# Nanobody replacements against a cupin domain

The target is a Cupin type-2 domain-containing protein from a Cyclobacteriaceae bacterium.

Target sequence: MAIRLITDVKSSDLNIKKIFKSDSCETLLFKLKKGEEIPNHVTQKKALLIMHKGKVVFHINTTDIELISGNTYEIPKDEVHNVKARADAIFFIVR

Starting nanobody, numbered sequentially rather than by an antibody scheme: DVQLVESGGGLVQPGGSLRLSCAASESIHVYEPMAWYRQGPGEQRELVAVIWGNGTARYADSVKGRFTISRDNAKNMVYLLMSNLRPEDTAVYYCNRLYGEPWGQGTQVTVSS

This is the structural model for those sequences.
Amino acid sequence: MAIRLITDVKSSDLNIKKIFKSDSCETLLFKLKKGEEIPNHVTQKKALLIMHKGKVVFHINTTDIELISGNTYEIPKDEVHNVKARADAIFFIVR
Amino acid sequence: DVQLVESGGGLVQPGGSLRLSCAASESIHVYEPMAWYRQGPGEQRELVAVIWGNGTARYADSVKGRFTISRDNAKNMVYLLMSNLRPEDTAVYYCNRLYGEPWGQGTQVTVSS
């Protein structure tokens, strides 16, 4: 099993990298600079957001949820949401 | 399940252009982010471009400035316009939702001589 650093995963304009895939699971890494956002979108499967570093505001329906390092949040399928970075942020999406 | 059929691949010379098309079997939710991926020989499938429901597009560094993703939700279509193609762009190209499964057959792009 290979040891890897999160910082070895490079991202720029795209901000998204699929870092793991198996038959039943995939993990995406998101890297956002302060002030960047992931616009409104939906996902077809429930997903787990895992905050690794930084601070984001997760908006779903009428609710704003602040997420910082170590926080997790379960994203329901088919619900419109967005993410706005309040600091340079790294988080994972597992689905 | 939505079926996605990629087309428009082919053999082109370095510096050439291609437009890839992706036809969806049914309407795609306006907030569904759509993406193009590619898989080169002996490589893992890599995300190349994503387009969000508001029209925001983002690209991998290796293709930024050369590729353009677009979508036409009324026609259930997603496109990838590729310009200034290089041999390293040779791959099978796949269209999908950002978090999508299963994969279609893809369309082969070969940039050579």
């Amino acid at each position: 099993m290979a040891i890897r650093l999160i910082t070895d995963v490079k991202s720029s304009d795209l901000n998204i990298k699929k870092i793991f895939k198996s038959d039943s699971c995939e993990t995406l890494l998101f890297k956002l600079k302060k002030g960047e956002e992931i616009p409104n979108h939906v996902t077809q499967k429930k997903a787990l957001l895992i905050m690794h570093k930084g601070k984001v505001v997760f908006h779903i329906n009428t609710t704003d949820i602040e997420l910082i390092s170590g926080n997790t949040y379960e994203i329901p399928k088919d619900e419109v949401h967005n993410v706005k970075a309040r600091a340079d942020a790294i988080f994972f999406i597992v689905r | 399940d939505v079926q996605l059929v990629e087309s428009g691949g082919g053999l082109v010379q370095p510096g050439g252009s291609l437009r890839l098309s992706c036809a969806a079997s049914e309407s795609i939710h306006v907030y569904e982010p759509m993406a193009w991926y590619r898989q080169g020989p002996g490589e893992q499938r890599e995300l190349v471009a994503v387009i969000w429901g508001n029209g925001t597009a983002r690209y991998a560094d290796s293709v930024k400035g050369r590729f353009t993703i677009s979508r036409d939700n009324a026609k259930n279509m997603v496109y990838l316009l590729m310009s200034n193609l290089r041999p390293e762009d040779t791959a099978v190209y796949y269209c999908n939702r950002l978090y999508g499964e299963p994969w279609g057959q893809g369309t082969q792009v070969t940039v050579s001589s």

All structures and outcomes here come from a prediction model rather than measurement, and real binding may differ.

## Round 1: Y99F

Q: Assume Y99F is introduced into CDR3 of the starting binder. Is binding predicted to drop?

A: No, it is predicted to rise, and this variant becomes the incumbent, the best design so far. The tyrosine lies against target L28, T43, I93 and R95. Phenylalanine keeps L28 and R95, including a backbone hydrogen bond to R95, while binder L47 and L98 lose touch with target I16. These losses do not explain the gain, though removing the hydroxyl may make the ring easier to bury.

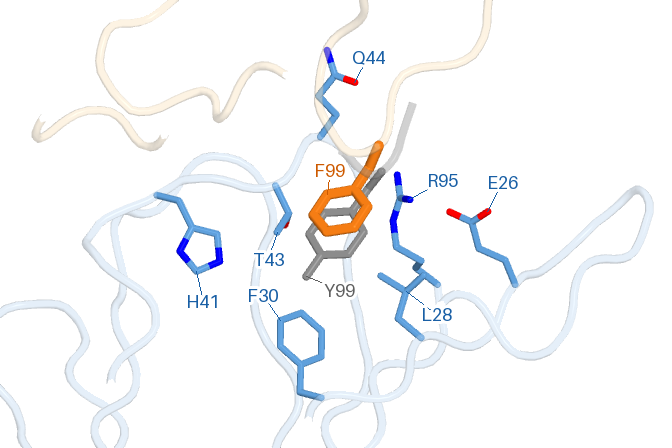
Y99F near target L28, T43 and R95, with the old side chain gray, the new one orange and target residues blue. In every panel, a dashed line is a polar contact in that particular model; the text follows the consensus of the predictions, so the two can differ.

## Round 2: R97Q

Q: Does the R97Q variant gain or lose predicted affinity compared with the incumbent?

A: Neither; predicted affinity is about the same, so the binder keeps R97. This CDR3 arginine rests against target Q44, whereas glutamine forms a hydrogen bond with it. The exchange seems roughly even.

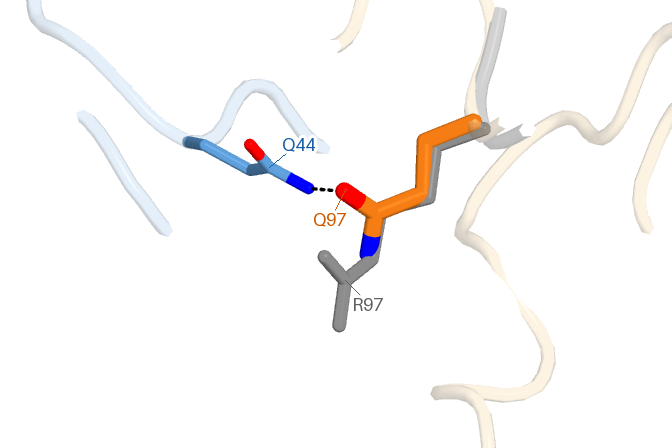
R97Q beside target Q44.

## Round 3: F99P

Q: How does F99P affect this binder compared with the incumbent?

A: It is predicted to underperform, and binder F99 stays. Proline touches target L28 and R95, as phenylalanine does, and adds E26, but the backbone hydrogen bond to R95 disappears. Proline restricts the backbone and offers no broad aromatic face, either of which could account for the decline.

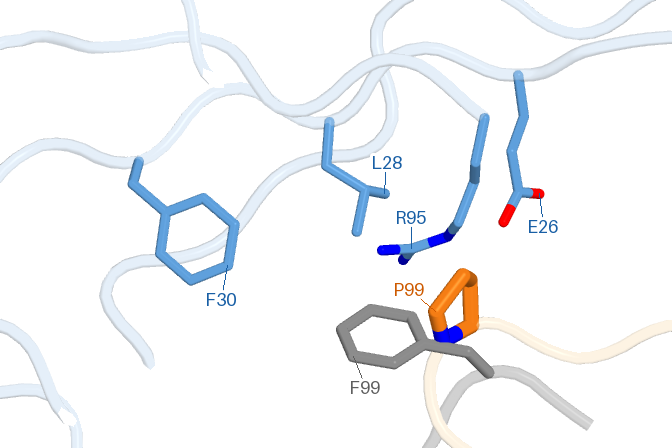
F99P with target E26, L28, F30 and R95.

## Round 4: H29S

Q: What consequence does H29S have for binding to the target?

A: Little or none is predicted, and the incumbent stands. The CDR1 histidine only grazes target V42, and serine makes no lasting contact, so there appears to be little interaction to lose.

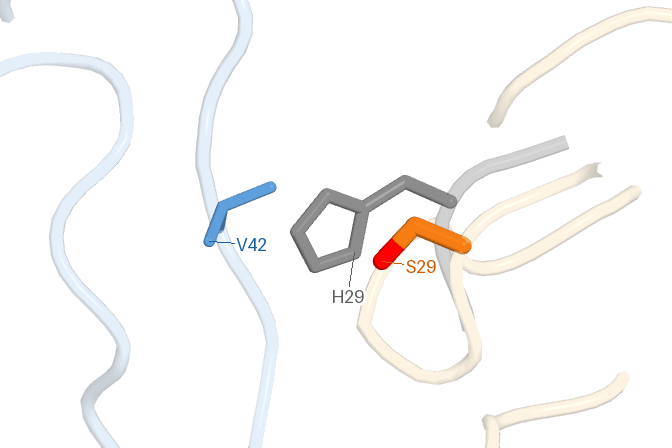
H29S near target V42.

## Round 5: Y31F and W52F

Q: Going by the predictions, would I regret ordering Y31F together with W52F?

A: Probably; modelled binding gets worse, and neither is kept. In CDR1, phenylalanine preserves the tyrosine's contacts with target N40, H41, V42 and V80, and the backbone-to-backbone hydrogen bond with V42. In CDR2, the ring replacing tryptophan holds target I38 and P39 but loses I16 and H41. Suspicion falls on W52F, although this pair alone cannot assign the blame.

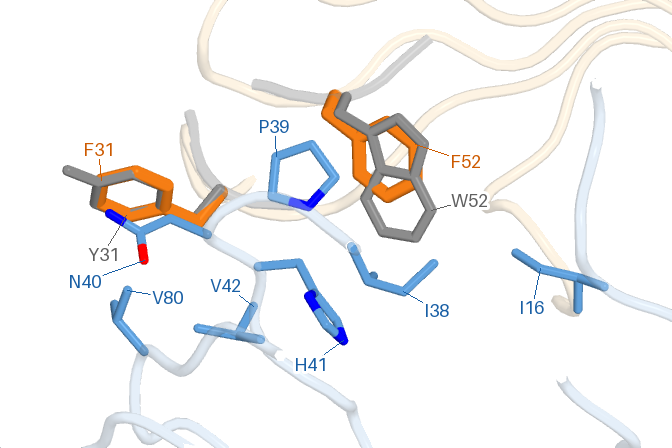
Y31F and W52F with target I16, I38, P39, H41, V42 and V80.

## Round 6: T56M

Q: If the binder carried T56M, would it hold the target more firmly?

A: No, it is expected to hold about as firmly as before, so binder T56 remains. Threonine and methionine both lean on target P39 from CDR2. The longer, more hydrophobic side chain finds no new partner, which may be why it adds nothing.

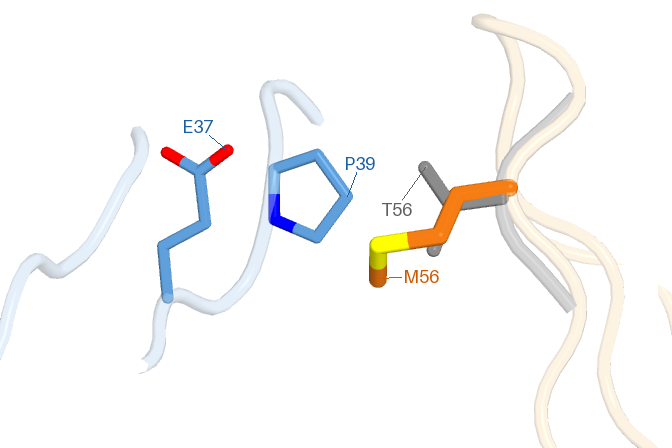
T56M beside target E37 and P39.

## Round 7: Y31A

Q: Suppose the incumbent receives Y31A. Is binding predicted to drop?

A: Yes, it is predicted to drop, and binder Y31 is retained. Alanine keeps the backbone hydrogen bond with target V42 and still touches H41 and V42, but no longer reaches N40 or V80. The ring's coverage of this loop surface therefore seems to matter beyond the backbone pairing.

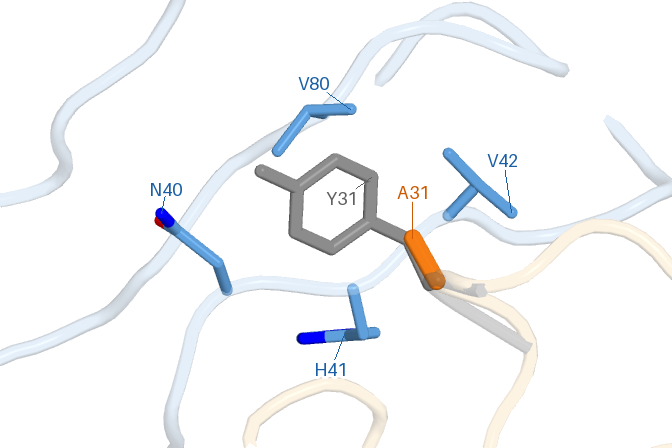
Y31A with target N40, H41, V42 and V80.

## Round 8: W52F

Q: Does W52F alone gain or lose affinity relative to the incumbent?

A: It loses predicted affinity and is set aside. Binder W52 spans target I16, I38, P39 and H41, while phenylalanine here reaches all but I16. This replacement is thus unfavorable even without Y31F, plausibly because it takes the larger indole to bridge the target's hydrophobic strand residues I16 and I38.

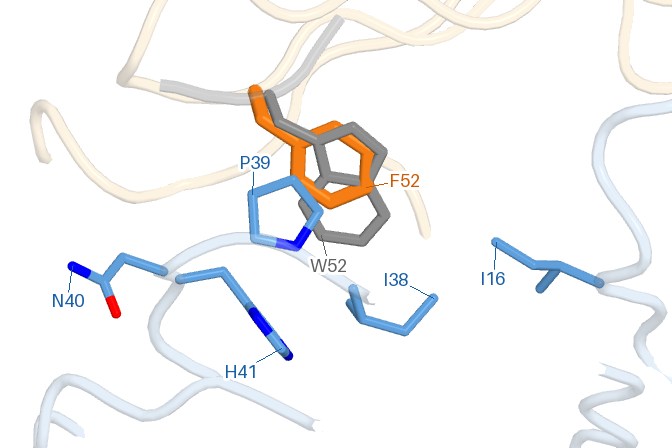
W52F with target I16, I38, P39 and H41.

## Round 9: V50F and Y59H

Q: How does a binder with V50F and Y59H, both in CDR2, compare with the incumbent?

A: It is predicted to outperform the incumbent, and both replacements are carried forward. Binder V50 touches only target L14, whereas phenylalanine extends to I16 as well. Binder H59 keeps the tyrosine's backbone hydrogen bond to target D13. Elsewhere, binder A60 meets target L14 as binder R58 leaves it, and binder P33 parts from target H41. Fuller coverage of the hydrophobic patch is a reasonable explanation, but neither replacement is tested alone.

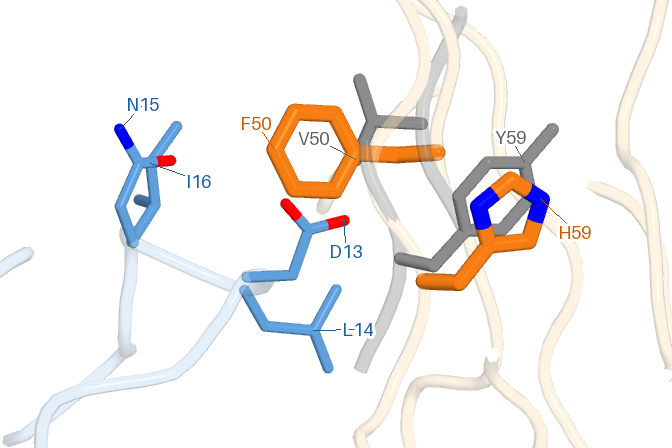
V50F and Y59H along target D13, L14, N15 and I16.

## Round 10: W52I

Q: What does W52I do to binding?

A: Predicted binding becomes far weaker, so binder W52 stays. Isoleucine retains target P39 and H41 but loses both I16 and I38. Other contacts rearrange: for example, binder E32 loses its hydrogen bond to target Q44, while binder R58 gains one to target N15. Taken with W52F, this suggests that hydrophobicity is insufficient without tryptophan's breadth and reach.

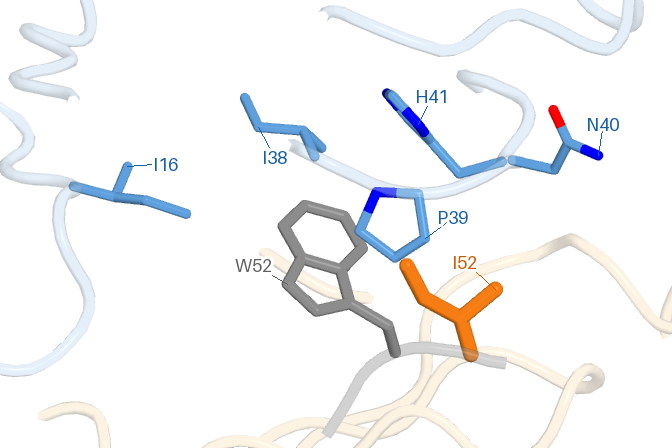
W52I with target I16, I38, P39 and H41.

## Round 11: H29S

Q: On the present incumbent, is H29S something I would regret ordering?

A: Not according to the prediction: binding improves, and this variant becomes the incumbent. Again histidine merely brushes target V42 and serine has no steady partner. Binder R58 regains contact with target L14, and binder R97 stops packing against target Q44. These shifts do not clearly explain the gain. The same replacement is neutral in round 4, so its effect may depend on the surrounding sequence.

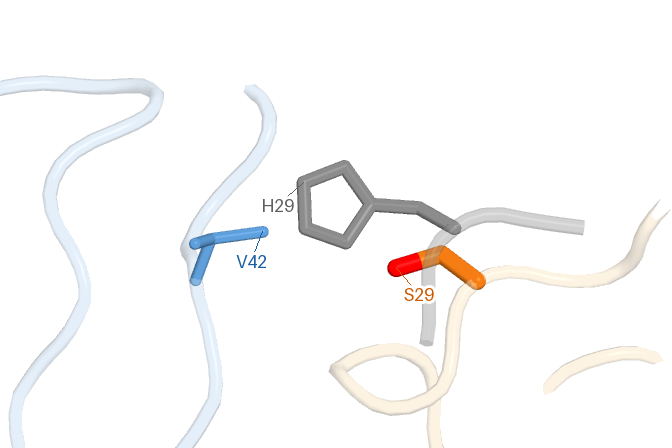
H29S beside target V42.

## Round 12: N54D

Q: With N54D, would the binder grip the target more firmly?

A: No, the modelled grip is about the same, and the incumbent is unchanged. Aspartate sits against target P39 just as the CDR2 asparagine does, suggesting that this contact tolerates a charge on a similar shape. A salt bridge appears between binder D61 and target K10 without evident benefit.

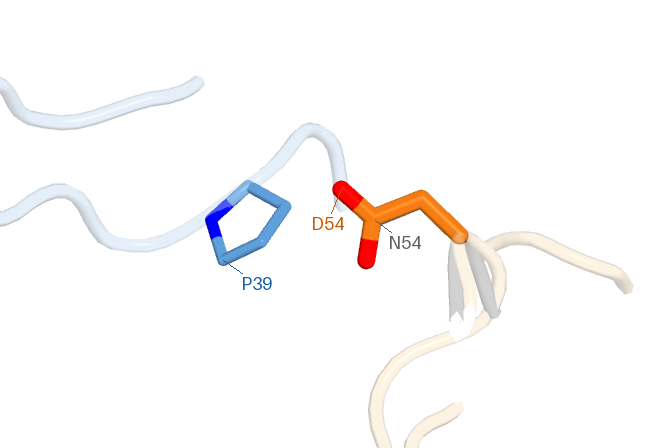
N54D beside target P39.

## Round 13: V30I and N54D

Q: Assume V30I and N54D are introduced together. Is binding predicted to drop?

A: No, it is predicted to stay level, and neither is adopted. At binder position 30 in CDR1, valine and isoleucine both only skim target N40, while binder D54 again preserves the contact with target P39. Unchanged contacts fit the unchanged outcome.

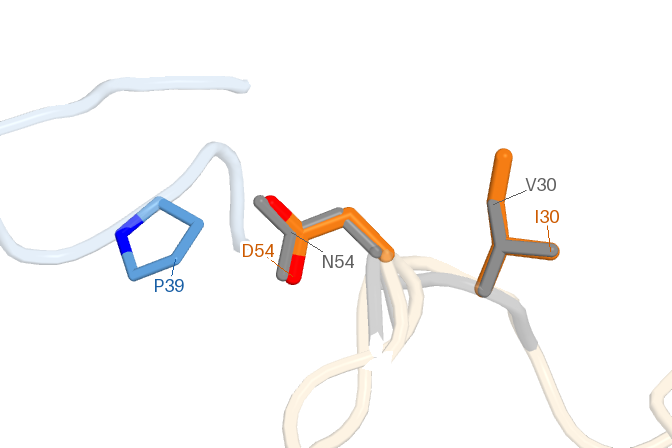
N54D and V30I, shown with target P39.

## Round 14: V30I

Q: Does V30I by itself gain or lose affinity against the incumbent?

A: Neither; computed affinity is essentially conserved, and binder V30 stays. Contact with target N40 remains marginal, although binder R97 settles against target Q44 again. The added bulk probably lies too far from the target to matter.

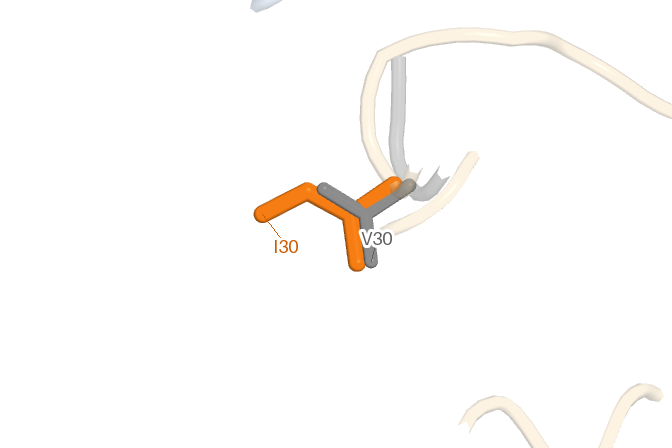
V30I, with no target residue near enough to be drawn.

## Round 15: F50N

Q: How does the F50N variant measure up to the incumbent?

A: It is expected to underperform, so binder F50 is kept. Phenylalanine covers target L14 and I16, which the smaller, polar asparagine hardly reaches. Target D13 also loses its salt bridge with binder R58 and its hydrogen bond with the backbone of binder H59, and finds the like-charged binder D61 nearby. Binder R58 now bonds to target N15, and binder R97 loses a hydrogen bond to target Q44. The ring may both bury hydrophobic surface and steady the neighboring polar contacts.

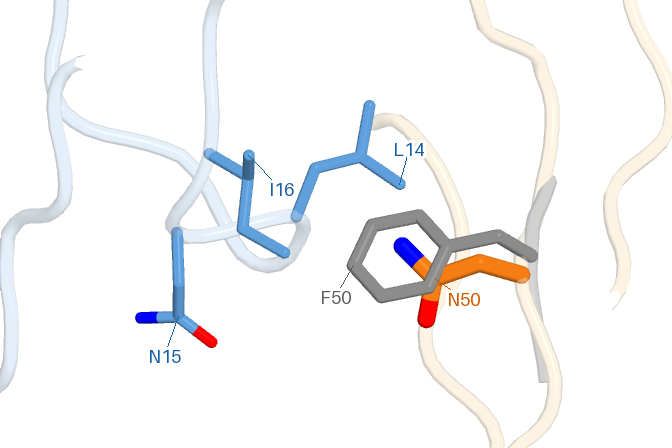
F50N with target L14, N15 and I16.

## Round 16: A57G and F99L

Q: What consequence do A57G and F99L together have for binding?

A: Predicted binding becomes weaker, and the incumbent stands. Binder position 57 in CDR2 scarcely meets target D13 as either alanine or glycine. In this incumbent, binder F99 lies along target I16, K17, K18 and L28; leucine keeps only L28 and picks up R95. Binder R58 also loses contact with target L14. Losing the ring's cover over the strand may be responsible, but glycine could also loosen CDR2, and the two effects are not separated.

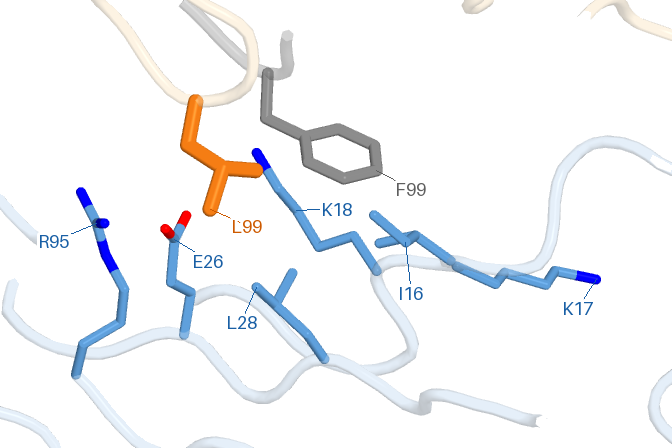
F99L with target I16, K17, K18, L28 and R95.

## The design with H29S, V50F, Y59H and Y99F

The overall best design is the incumbent from round 11. It is predicted to bind far better than the starting nanobody, and its interface is modelled with confidence.

Final sequence: DVQLVESGGGLVQPGGSLRLSCAASESISVYEPMAWYRQGPGEQRELVAFIWGNGTARHADSVKGRFTISRDNAKNMVYLLMSNLRPEDTAVYYCNRLFGEPWGQGTQVTVSS

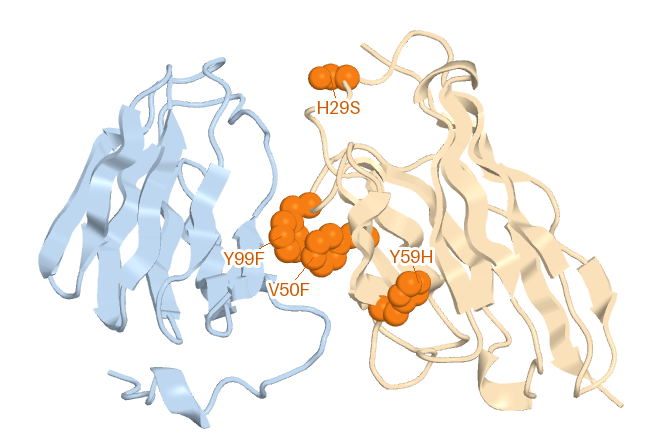
The whole final complex, with the target pale blue, the binder pale orange and the side chains that differ from the start as orange spheres.

## What this target wants from a binder

The predictions favor aromatic side chains at the main contact positions. Binder Y31 covers target N40, H41, V42 and V80, and binder W52 bridges target I16, I38, P39 and H41. Binder F50, introduced together with H59, covers target L14 and I16. Binder F99, preferred over tyrosine, lies on target I16, K17, K18 and L28. The rings at binder positions 50, 52 and 99 converge on target I16, which appears central to the site.

Polar contacts surround this core in the favored model. Binder R58 and K64 form salt bridges with target D13, and R58 also pairs with target E36. The backbone of binder H59 bonds to target D13, while binder E32 and R97 form hydrogen bonds with target Q44. Most of these contacts are not tested individually.

The predictions tolerate V30I, N54D, T56M and R97Q without rewarding them, and favor serine at binder position 29 only in the design carrying F50 and H59. They argue against shrinking binder W52, above all to isoleucine, and against alanine at 31, asparagine at 50 and proline at 99. Leucine at 99 is also suspect, though it is tried only alongside A57G.